# A nanobody against a YafQ family toxin

The target is a YafQ family toxin from a type II toxin-antitoxin system of Lacticaseibacillus. The site lies toward the N-terminal end of the sequence used here and comprises the opening loop, the strand that follows it and neighboring helical surfaces. The binder is a nanobody of 120 residues.

Target sequence: MSLLKLKYTHSAKKQLKKINLSSEDKDCLEKCLDSLCVGKELPKRYHDHSLSGNWINHREFHLRPNLLVIYSIDGEELILTVVAVGRHHNLLGI

Starting nanobody sequence: DVQLVESGGGLVQAGGSLGLSCAASGTSYFFSRMGWYRQAPGKQREMVATSLGSSVTYYADSAKGRFTISRDNAKNTVYLQMNSLKPEDTAVYYCNYDPVVIDDDDTDYWGQGTQVTVSS

The predicted pose of the binder on its target:
């Protein structure tokens, strides 16, 4: 698998600034995203899985139990894009 | 902006070793990717090795087991140790800096390149 370039949408950038993650959470987020970019699976505690419905072709993982990271992978352009970051109910309504 | 200064290229016999370095200056440095690409005459530029911001490393198949990328964040410098060199490794090697920042402009920076020539 080829190395994926990491990008953020404008909305994900705004959400990250508003959340203002701790240094520990920022390091954890970076490690998770870097692992995904090199084709590694995340540890099971992150519950990385595919989404459906309005989020078809997207995936999510839980950086913390109530803090989600939604992303997509474009295998042709070799880009992983972070699309949204936020609390579960704000992003998914559940 | 970012300025990249490469060094360490040269002529080496097949089976030999060579170390490259690249120092980055002129920017704040968080979670950026630094790496090495190469381009042989008449060929497309290809990735050789990348050091991601979390210290995860990634190697092209042609480099695995022979090349080692390392990074000194205090010096803002990335290194490429190349062992067991082959004539096929002959190319211009370019340092790459990808800022991967939460800004809108996600433009990569490139060094001028350093020539590596491996004679048989």
């Amino acid at each position: 698998m080829s190395l994926l370039k990491l990008k953020y949408t404008h909305s994900a950038k705004k959400q990250l600034k508003k959340i203002n993650l701790s240094s520990e959470d920022k390091d954890c987020l970076e490690k998770c995203l870097d692992s995904l970019c090199v084709g590694k699976e995340l540890p099971k505690r992150y519950h990385d899985h595919s989404l459906s419905g309005n989020w078809i072709n997207h995936r999510e993982f839980h950086l913390r139990p109530n803090l989600l990271v939604i992303y997509s992978i474009d295998g042709e352009e070799l880009i992983l894009t972070v699309v949204a970051v936020g609390r579960h109910h704000n992003l998914l309504g559940i | 902006d970012v300025q990249l200064v490469e060094s360490g290229g040269g002529l080496v016999q097949a089976g030999g070793s060579l170390g490259l370095s690249c120092a980055a200056s002129g920017t704040s440095y968080f979670f950026s990717r630094m790496g090495w690409y190469r381009q042989a005459p008449g060929k497309q530029r290809e990735m050789v090795a990348t050091s991601l911001g979390s210290s995860v490393t990634y190697y092209a198949d042609s480099a695995k087991g022979r090349f080692t990328i390392s990074r000194d964040n205090a010096k803002n410098t990335v290194y490429l140790q190349m062992n067991s060199l082959k004539p096929e490794d002959t190319a211009v090697y370019y340092c790459n800096y990808d800022p991967v920042v939460i800004d809108d402009d996600d433009t990569d920076y490139w060094g001028q390149g350093t020539q590596v020539t491996v004679s048989s």

Numbering runs sequentially along each chain and follows no antibody scheme. Every structure is predicted and every effect rests on a model's score for the interface, so nothing here is measured. Each trial is made on, and compared with, the best design so far, called the parent sequence.

Trial 1. The replacements are F to W at position 31, in CDR1, and V to S at position 101, in CDR3. Binder F31 rests against target E30, while V101 only grazes target K13. The variant scores above the starting design and becomes the parent sequence. W31 reaches target Y8 and L29 as well as E30, binder I102 gains contact with Y8, and S101 remains at the margin. The larger ring plausibly covers more nonpolar surface, although the two replacements are not tested separately.

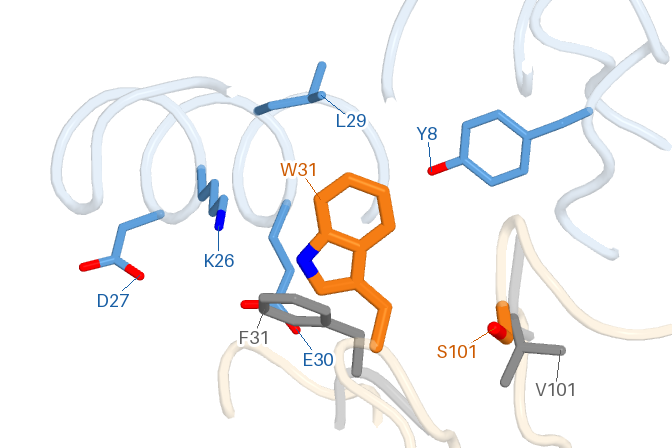
F to W at position 31 and V to S at position 101 are shown with target Y8, K26, D27, L29 and E30, with old side chains in gray, new ones in orange and target residues in blue. Only one of the repeated predictions is pictured each time, with dashes for its possible hydrogen bonds; the text counts only contacts that most of the models share.

Trial 2. L to F at position 52, in CDR2, accompanies V to I at position 100, in CDR3. Binder L52 lies against target L3, D34 and V38, and V100 against target L6. The calculation disfavors the pair. F52 has the same partners as the leucine and I100 adds target Y8, but binder S54 loses a backbone hydrogen bond to target D34 and binder Y58 leaves target S2. A small shift of CDR2 may outweigh the added packing.

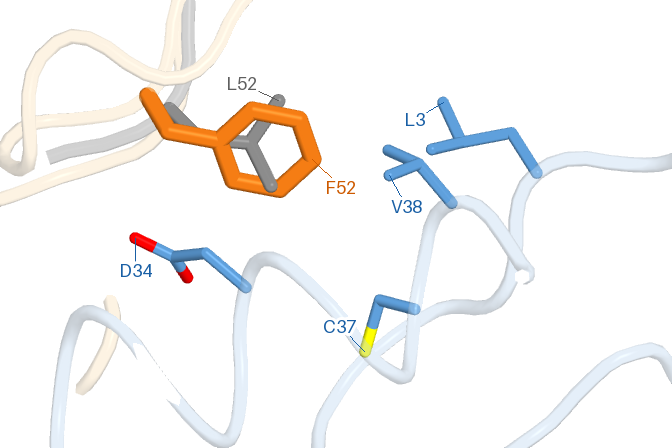
L to F at position 52 is shown with target L3, D34, C37 and V38.

Trial 3. L to F at position 52 is now combined with Y to N at position 58, also in CDR2. In the parent sequence, L52 meets target L3, D34 and V38, while Y58 hydrogen-bonds to the backbone of target M1 and lies against S2, L3 and V38. This variant scores far below the parent sequence. The model cannot place it reliably, so there are no new contacts to interpret, and either replacement could be responsible.

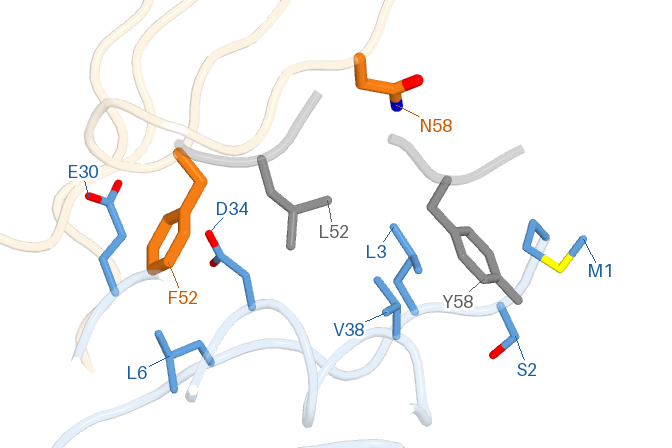
L to F at position 52 and Y to N at position 58 are shown with target M1, S2, L3, L6, E30, D34 and V38.

Trial 4. Two neighbors in CDR2 change, G to L at position 53 and S to L at position 54. Binder G53 skirts target E30 and D34. S54 sits against target E30, K31 and D34, with backbone hydrogen bonds to both acidic residues and a further hydrogen bond to D34. The result is strongly disfavored, and no dependable complex emerges. Two bulky nonpolar side chains probably fit poorly in a close approach to a charged helix face, and leucine lacks the hydroxyl of serine.

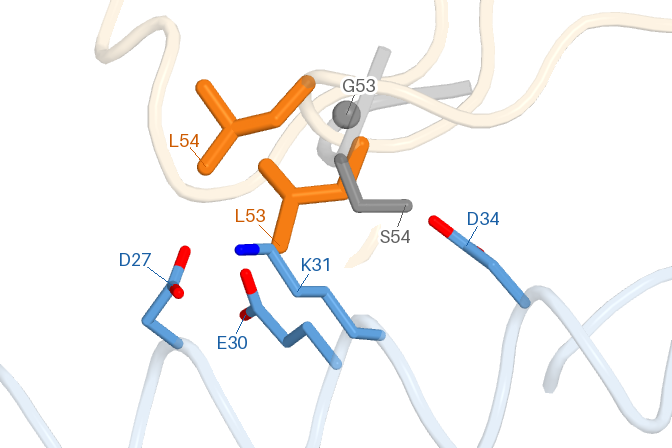
G to L at position 53 and S to L at position 54 are shown with target D27, E30, K31 and D34.

Trial 5. The sole replacement is Y to N at position 58, where the tyrosine contacts target M1, S2, L3 and V38. The variant falls far below the parent sequence, and its position on the target is uncertain. This replacement alone is therefore enough to account for trial 3. Asparagine can form hydrogen bonds, but it probably lacks the reach and the broad ring needed to span the target's opening loop and V38.

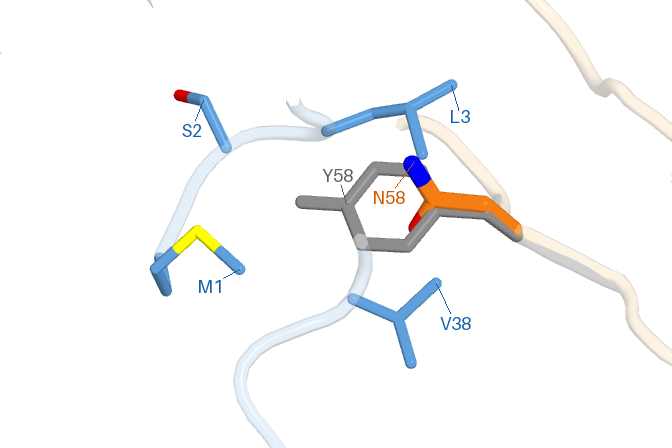
Y to N at position 58 is laid onto the earlier design's pose, with target M1, S2, L3 and V38.

Trial 6. R to N at position 33, in CDR1, is paired with L to A at position 52. Binder R33 hydrogen-bonds to the backbone of target L4 and forms a salt bridge with D34, while L52 covers target L3, D34 and V38. The calculation heavily disfavors the variant and finds no convincing arrangement for it. Shortening both side chains presumably removes a charge pair and nonpolar packing together, but their shares cannot be separated.

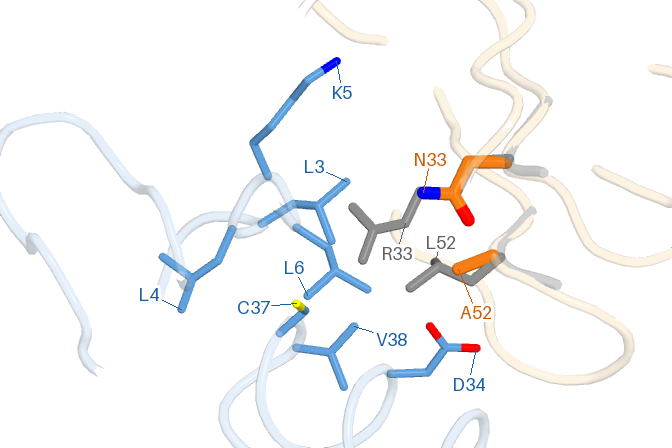
R to N at position 33 and L to A at position 52 are laid onto the earlier design's pose, with target L3, L4, K5, L6, D34, C37 and V38.

Trial 7. The replacements are T to D at position 50, in CDR2, and S to D at position 101. Binder T50 touches target L3, and S101 only brushes target K13. The design scores below the parent sequence. D50 still meets L3, D101 has no stable partner, and binder W31 gains a hydrogen bond to target E30. A carboxylate held against a leucine may pay for lost hydration without a compensating charge, though position 101 could also contribute.

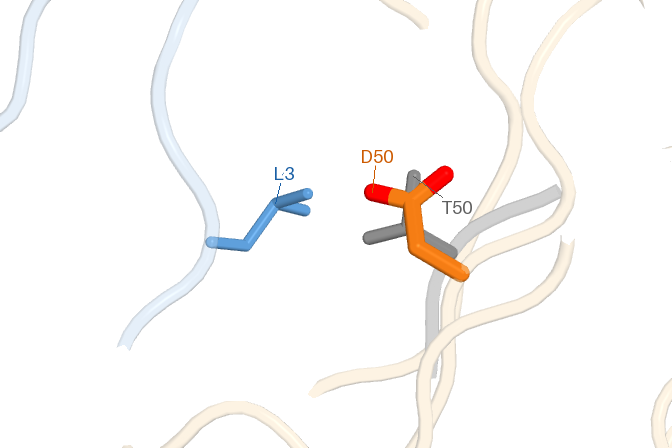
T to D at position 50 is shown with target L3.

Trial 8. L to F at position 52 is joined by D to Y at position 98, in CDR3. Binder L52 contacts target L3, D34 and V38, and D98 forms a salt bridge with target K5. The calculation favors the combination, and both replacements enter the parent sequence. F52 adds target C37 to the leucine's partners, while Y98 lies along K5 and hydrogen-bonds to the backbone of target L6. Binder F30 gains target L16, and S101 gains a backbone hydrogen bond to target K13. Packing is lost between binder W31, S54 and Y58 and target Y8, D34 and S2, respectively. The added aromatic surface and hydrogen bonds seem to outweigh these losses and that of the salt bridge. Since F52 also occurs in disfavored variants, its value may depend on its companions.

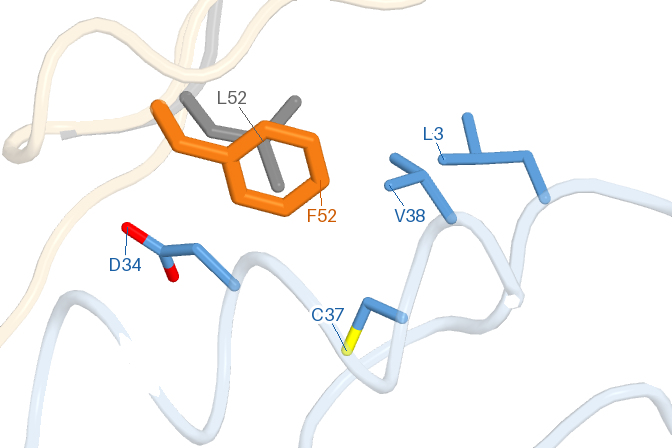
L to F at position 52 is shown with target L3, D34, C37 and V38.

Trial 9. F to M at position 30, in CDR1, is made together with Y to N at position 58. Binder F30 rests on target Y8, L16 and K26, and Y58 contacts target M1, L3 and V38. The variant scores far below the parent sequence, with no trustworthy placement. Because N58 has this effect alone in trial 5, little can be inferred about methionine at position 30.

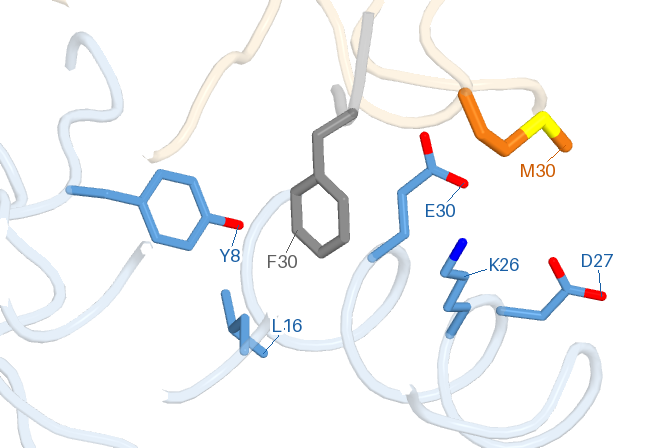
F to M at position 30 is laid onto the earlier design's pose, with target Y8, L16, K26, D27 and E30.

Trial 10. The replacements are V to I at position 56, in CDR2, and I to L at position 102, in CDR3. Binder V56 lies against target K31, D34 and V38, and I102 against target K17. The pair scores far above the parent sequence and is carried forward. I56 trades K31 for target S35, L102 spreads across target K13, L16 and K17, and binder S54 regains its packing against D34. Both side chains appear to fit their helical surfaces better, with the leucine exploiting the nonpolar stems of the lysines. Neither can be credited alone.

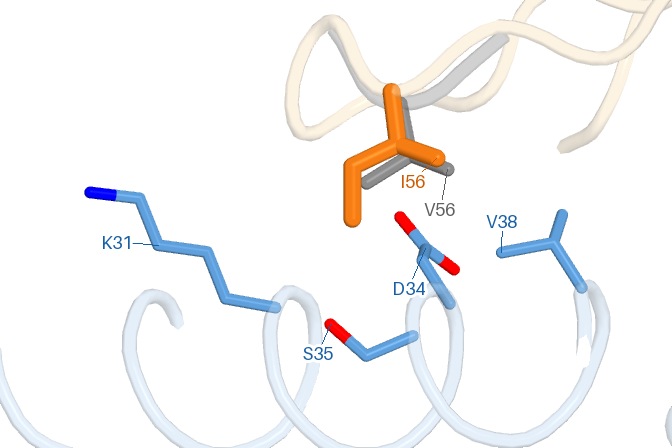
V to I at position 56 is shown with target K31, D34, S35 and V38.

Trial 11. The single replacement is V to G at position 100, where the valine contacts target Y8. It is strongly disfavored by the calculation. G100 makes no lasting contact, and although binder L102 picks up Y8, binder F30 loses target Y8, L16 and L29. The side chain at position 100 thus seems to support a nonpolar cluster shared by CDR1 and CDR3, and glycine may also loosen the loop.

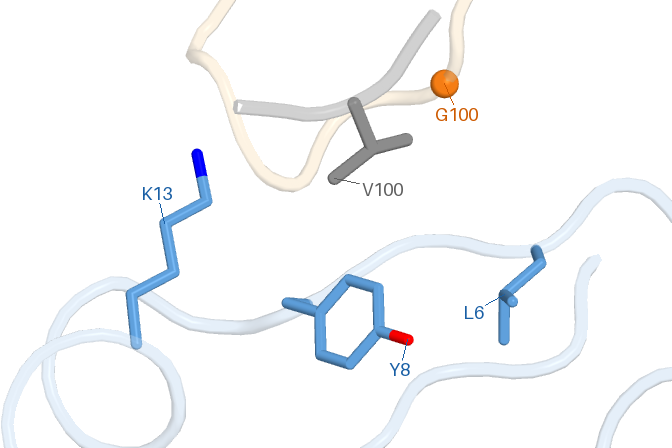
V to G at position 100 is shown with target L6, Y8 and K13.

Trial 12. V to M at position 100 comes with S to T at position 101. Binder V100 touches target Y8, and S101 makes a backbone hydrogen bond to target K13. The variant scores below the parent sequence. M100 reaches both Y8 and K13, and T101 keeps the hydrogen bond. However, binder F30 loses target L16, and binder W31 loses target L6 and its hydrogen bond to D34 while gaining a backbone hydrogen bond to E30. One or both larger side chains may disturb the seating of CDR1.

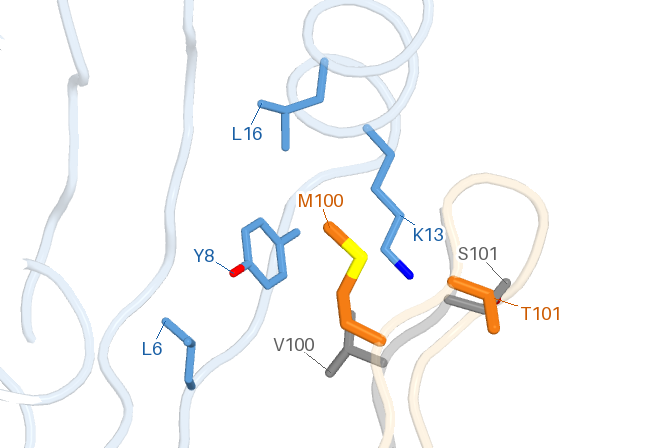
V to M at position 100 and S to T at position 101 are shown with target L6, Y8, K13 and L16.

Trial 13. The replacements are F to I at position 52 and Y to F at position 98. Binder F52 covers target L3, D34, C37 and V38, while Y98 lies on target K5 and bonds to the L6 backbone. The calculation places the variant far below the parent sequence. I52 no longer reaches C37 or V38, and F98, lacking the hydroxyl, keeps K5 but loses the hydrogen bond. Binder S54 also loses packing on target K31 and D34 and a hydrogen bond to D34. Remaining nonpolar is apparently not enough, though the cost cannot be assigned to one position.

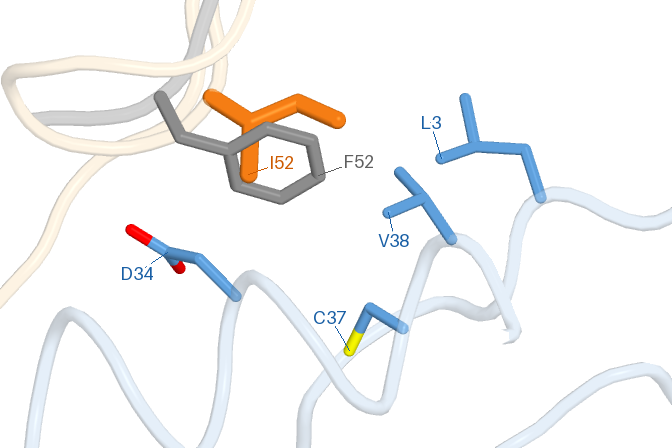
F to I at position 52 is shown with target L3, D34, C37 and V38.

Trial 14. V to I at position 100 is made alone, at a residue that contacts target Y8. The variant is favored and becomes the parent sequence. I100 touches both target L6 and Y8, so the extra carbon probably fills space along the strand while preserving the branched shape of valine. The same replacement belongs to the disfavored pair of trial 2, which shows that a combined result need not hold for each member or in another background.

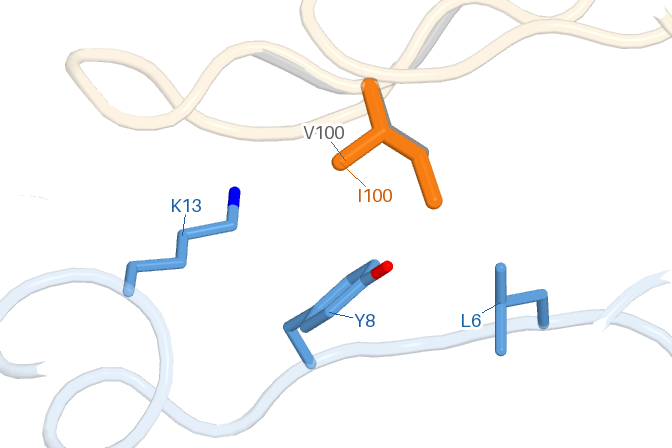
V to I at position 100 is shown with target L6, Y8 and K13.

Trial 15. F to N at position 52 accompanies Y to K at position 98. The binder's phenylalanine contacts target L3, D34, C37 and V38, and its tyrosine contacts target K5 and the L6 backbone. The design scores far below the parent sequence. N52 hydrogen-bonds to D34 but abandons the other partners, and K98 finds no steady contact, perhaps because K5 repels it. Binder R33 gains a salt bridge with D34, while W31 and S54 lose hydrogen bonds to that residue. The new polar contacts appear to be a poor exchange for the two rings.

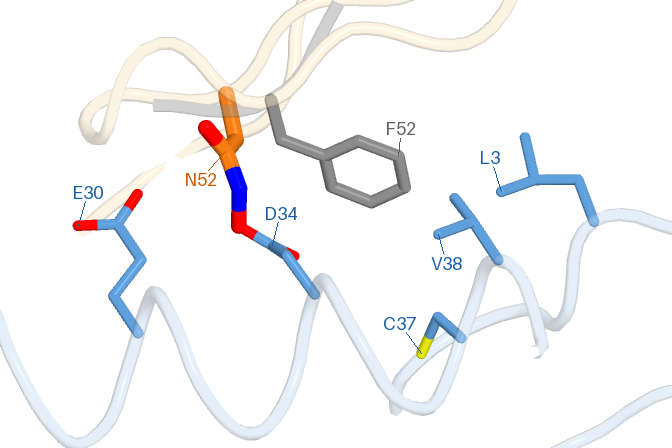
F to N at position 52 is shown with target L3, E30, D34, C37 and V38.

Trial 16. The replacements are Y to L at position 98 and L to I at position 102. Binder Y98 engages target K5 and the L6 backbone, and L102 spans target K13, L16 and K17. The pair is heavily disfavored. L98 keeps K5 without the hydrogen bond, I102 loses L16, and binder F30 loses target Y8 and a backbone hydrogen bond to K26. The result is consistent with roles for the tyrosine hydroxyl and the shape of leucine, suggested by trials 13 and 10, but it isolates neither.

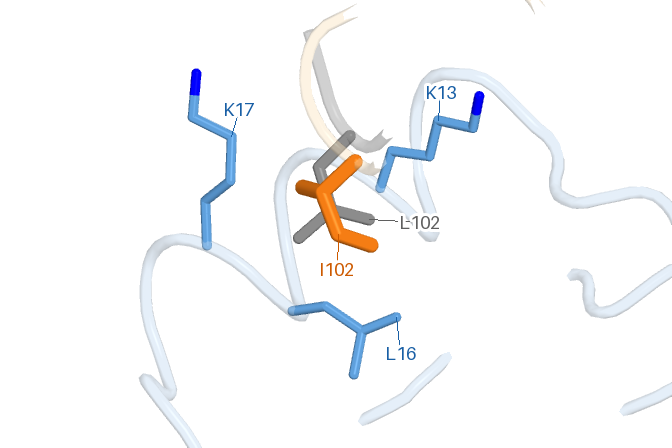
L to I at position 102 is shown with target K13, L16 and K17.

Trial 17. G to H at position 53 is combined with S to D at position 101. Binder G53 makes only glancing contact with target E30 and D34, and S101 has a backbone hydrogen bond to target K13. The variant scores below the parent sequence. H53 rests on E30 and D101 keeps the hydrogen bond, while binder W31 gains packing on E30 and D34 and binder F30 loses target L29. These contacts offer no clear explanation for the decline.

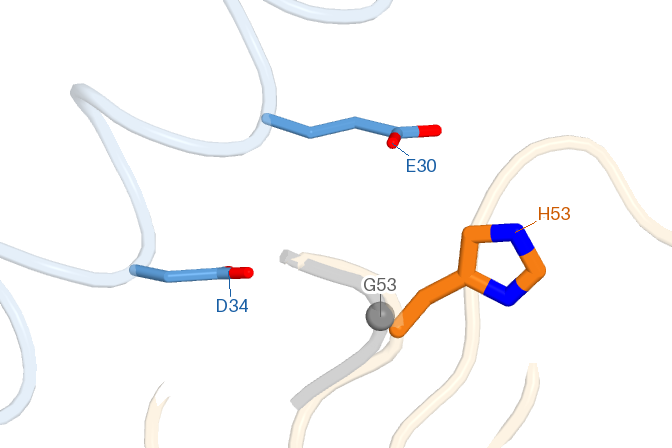
G to H at position 53 is shown with target E30 and D34.

Trial 18. The replacement is F to R at position 52, where the ring meets target L3, D34, C37 and V38. On its own it brings the design far below the parent sequence. R52 forms a salt bridge with D34 but loses L3, C37 and V38, and binder W31 and S54 lose hydrogen bonds to D34. Despite the nearby acid, this position seems to need nonpolar coverage, and the new charge pair may displace existing bonds.

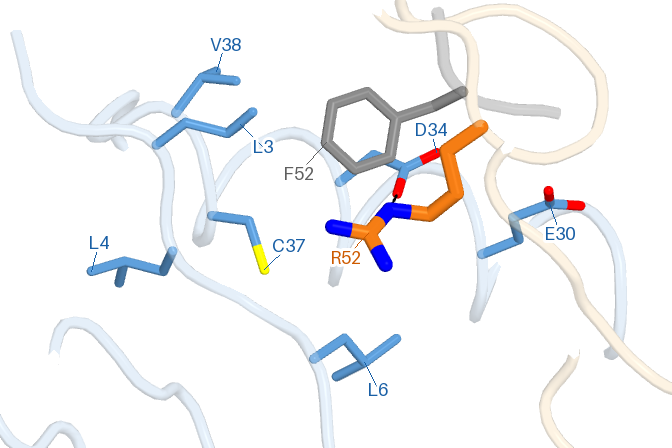
F to R at position 52 is shown with target L3, L4, L6, E30, D34, C37 and V38.

The best design overall is that of trial 14. It differs from the start in carrying W31, F52, I56, Y98, I100, S101 and L102, and it scores far above the starting design, with a confidently predicted interface.

Final nanobody sequence: DVQLVESGGGLVQAGGSLGLSCAASGTSYFWSRMGWYRQAPGKQREMVATSFGSSITYYADSAKGRFTISRDNAKNTVYLQMNSLKPEDTAVYYCNYYPISLDDDDTDYWGQGTQVTVSS

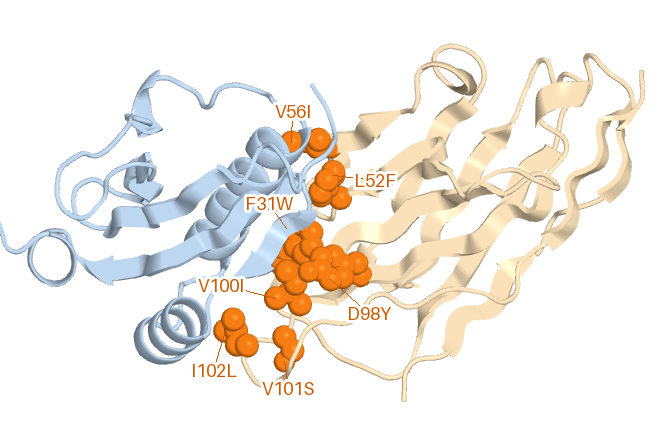
The whole final complex is shown with the target in pale blue, the binder in pale orange and the side chains that differ from the start as orange spheres.

For this target, the predictions favor nonpolar coverage of two regions. Around target L3, C37 and V38, they favor binder F52, I56 and especially Y58, with an uncharged T50 beside L3. Around target L6, Y8 and L16, they favor the rings of binder F30 and W31, a branched nonpolar side chain at position 100, best as isoleucine, and leucine at position 102. The evidence is most direct for positions 52, 58 and 100, which are each varied alone.

The favored polar contacts include binder Y98 to the backbone of target L6, and binder W31 and a small S54 to target D34, with G53 and R33 retained. The final model also pairs binder D103, D106 and D108 with target K17, K13 and K5, respectively, although no trial tests these aspartates. The predictions argue against shrinking positions 58 or 100, placing a polar or charged residue at position 52, and giving up the tyrosine at position 98. Less directly, they disfavor bulk at positions 53 and 54 and aspartate at positions 50 and 101.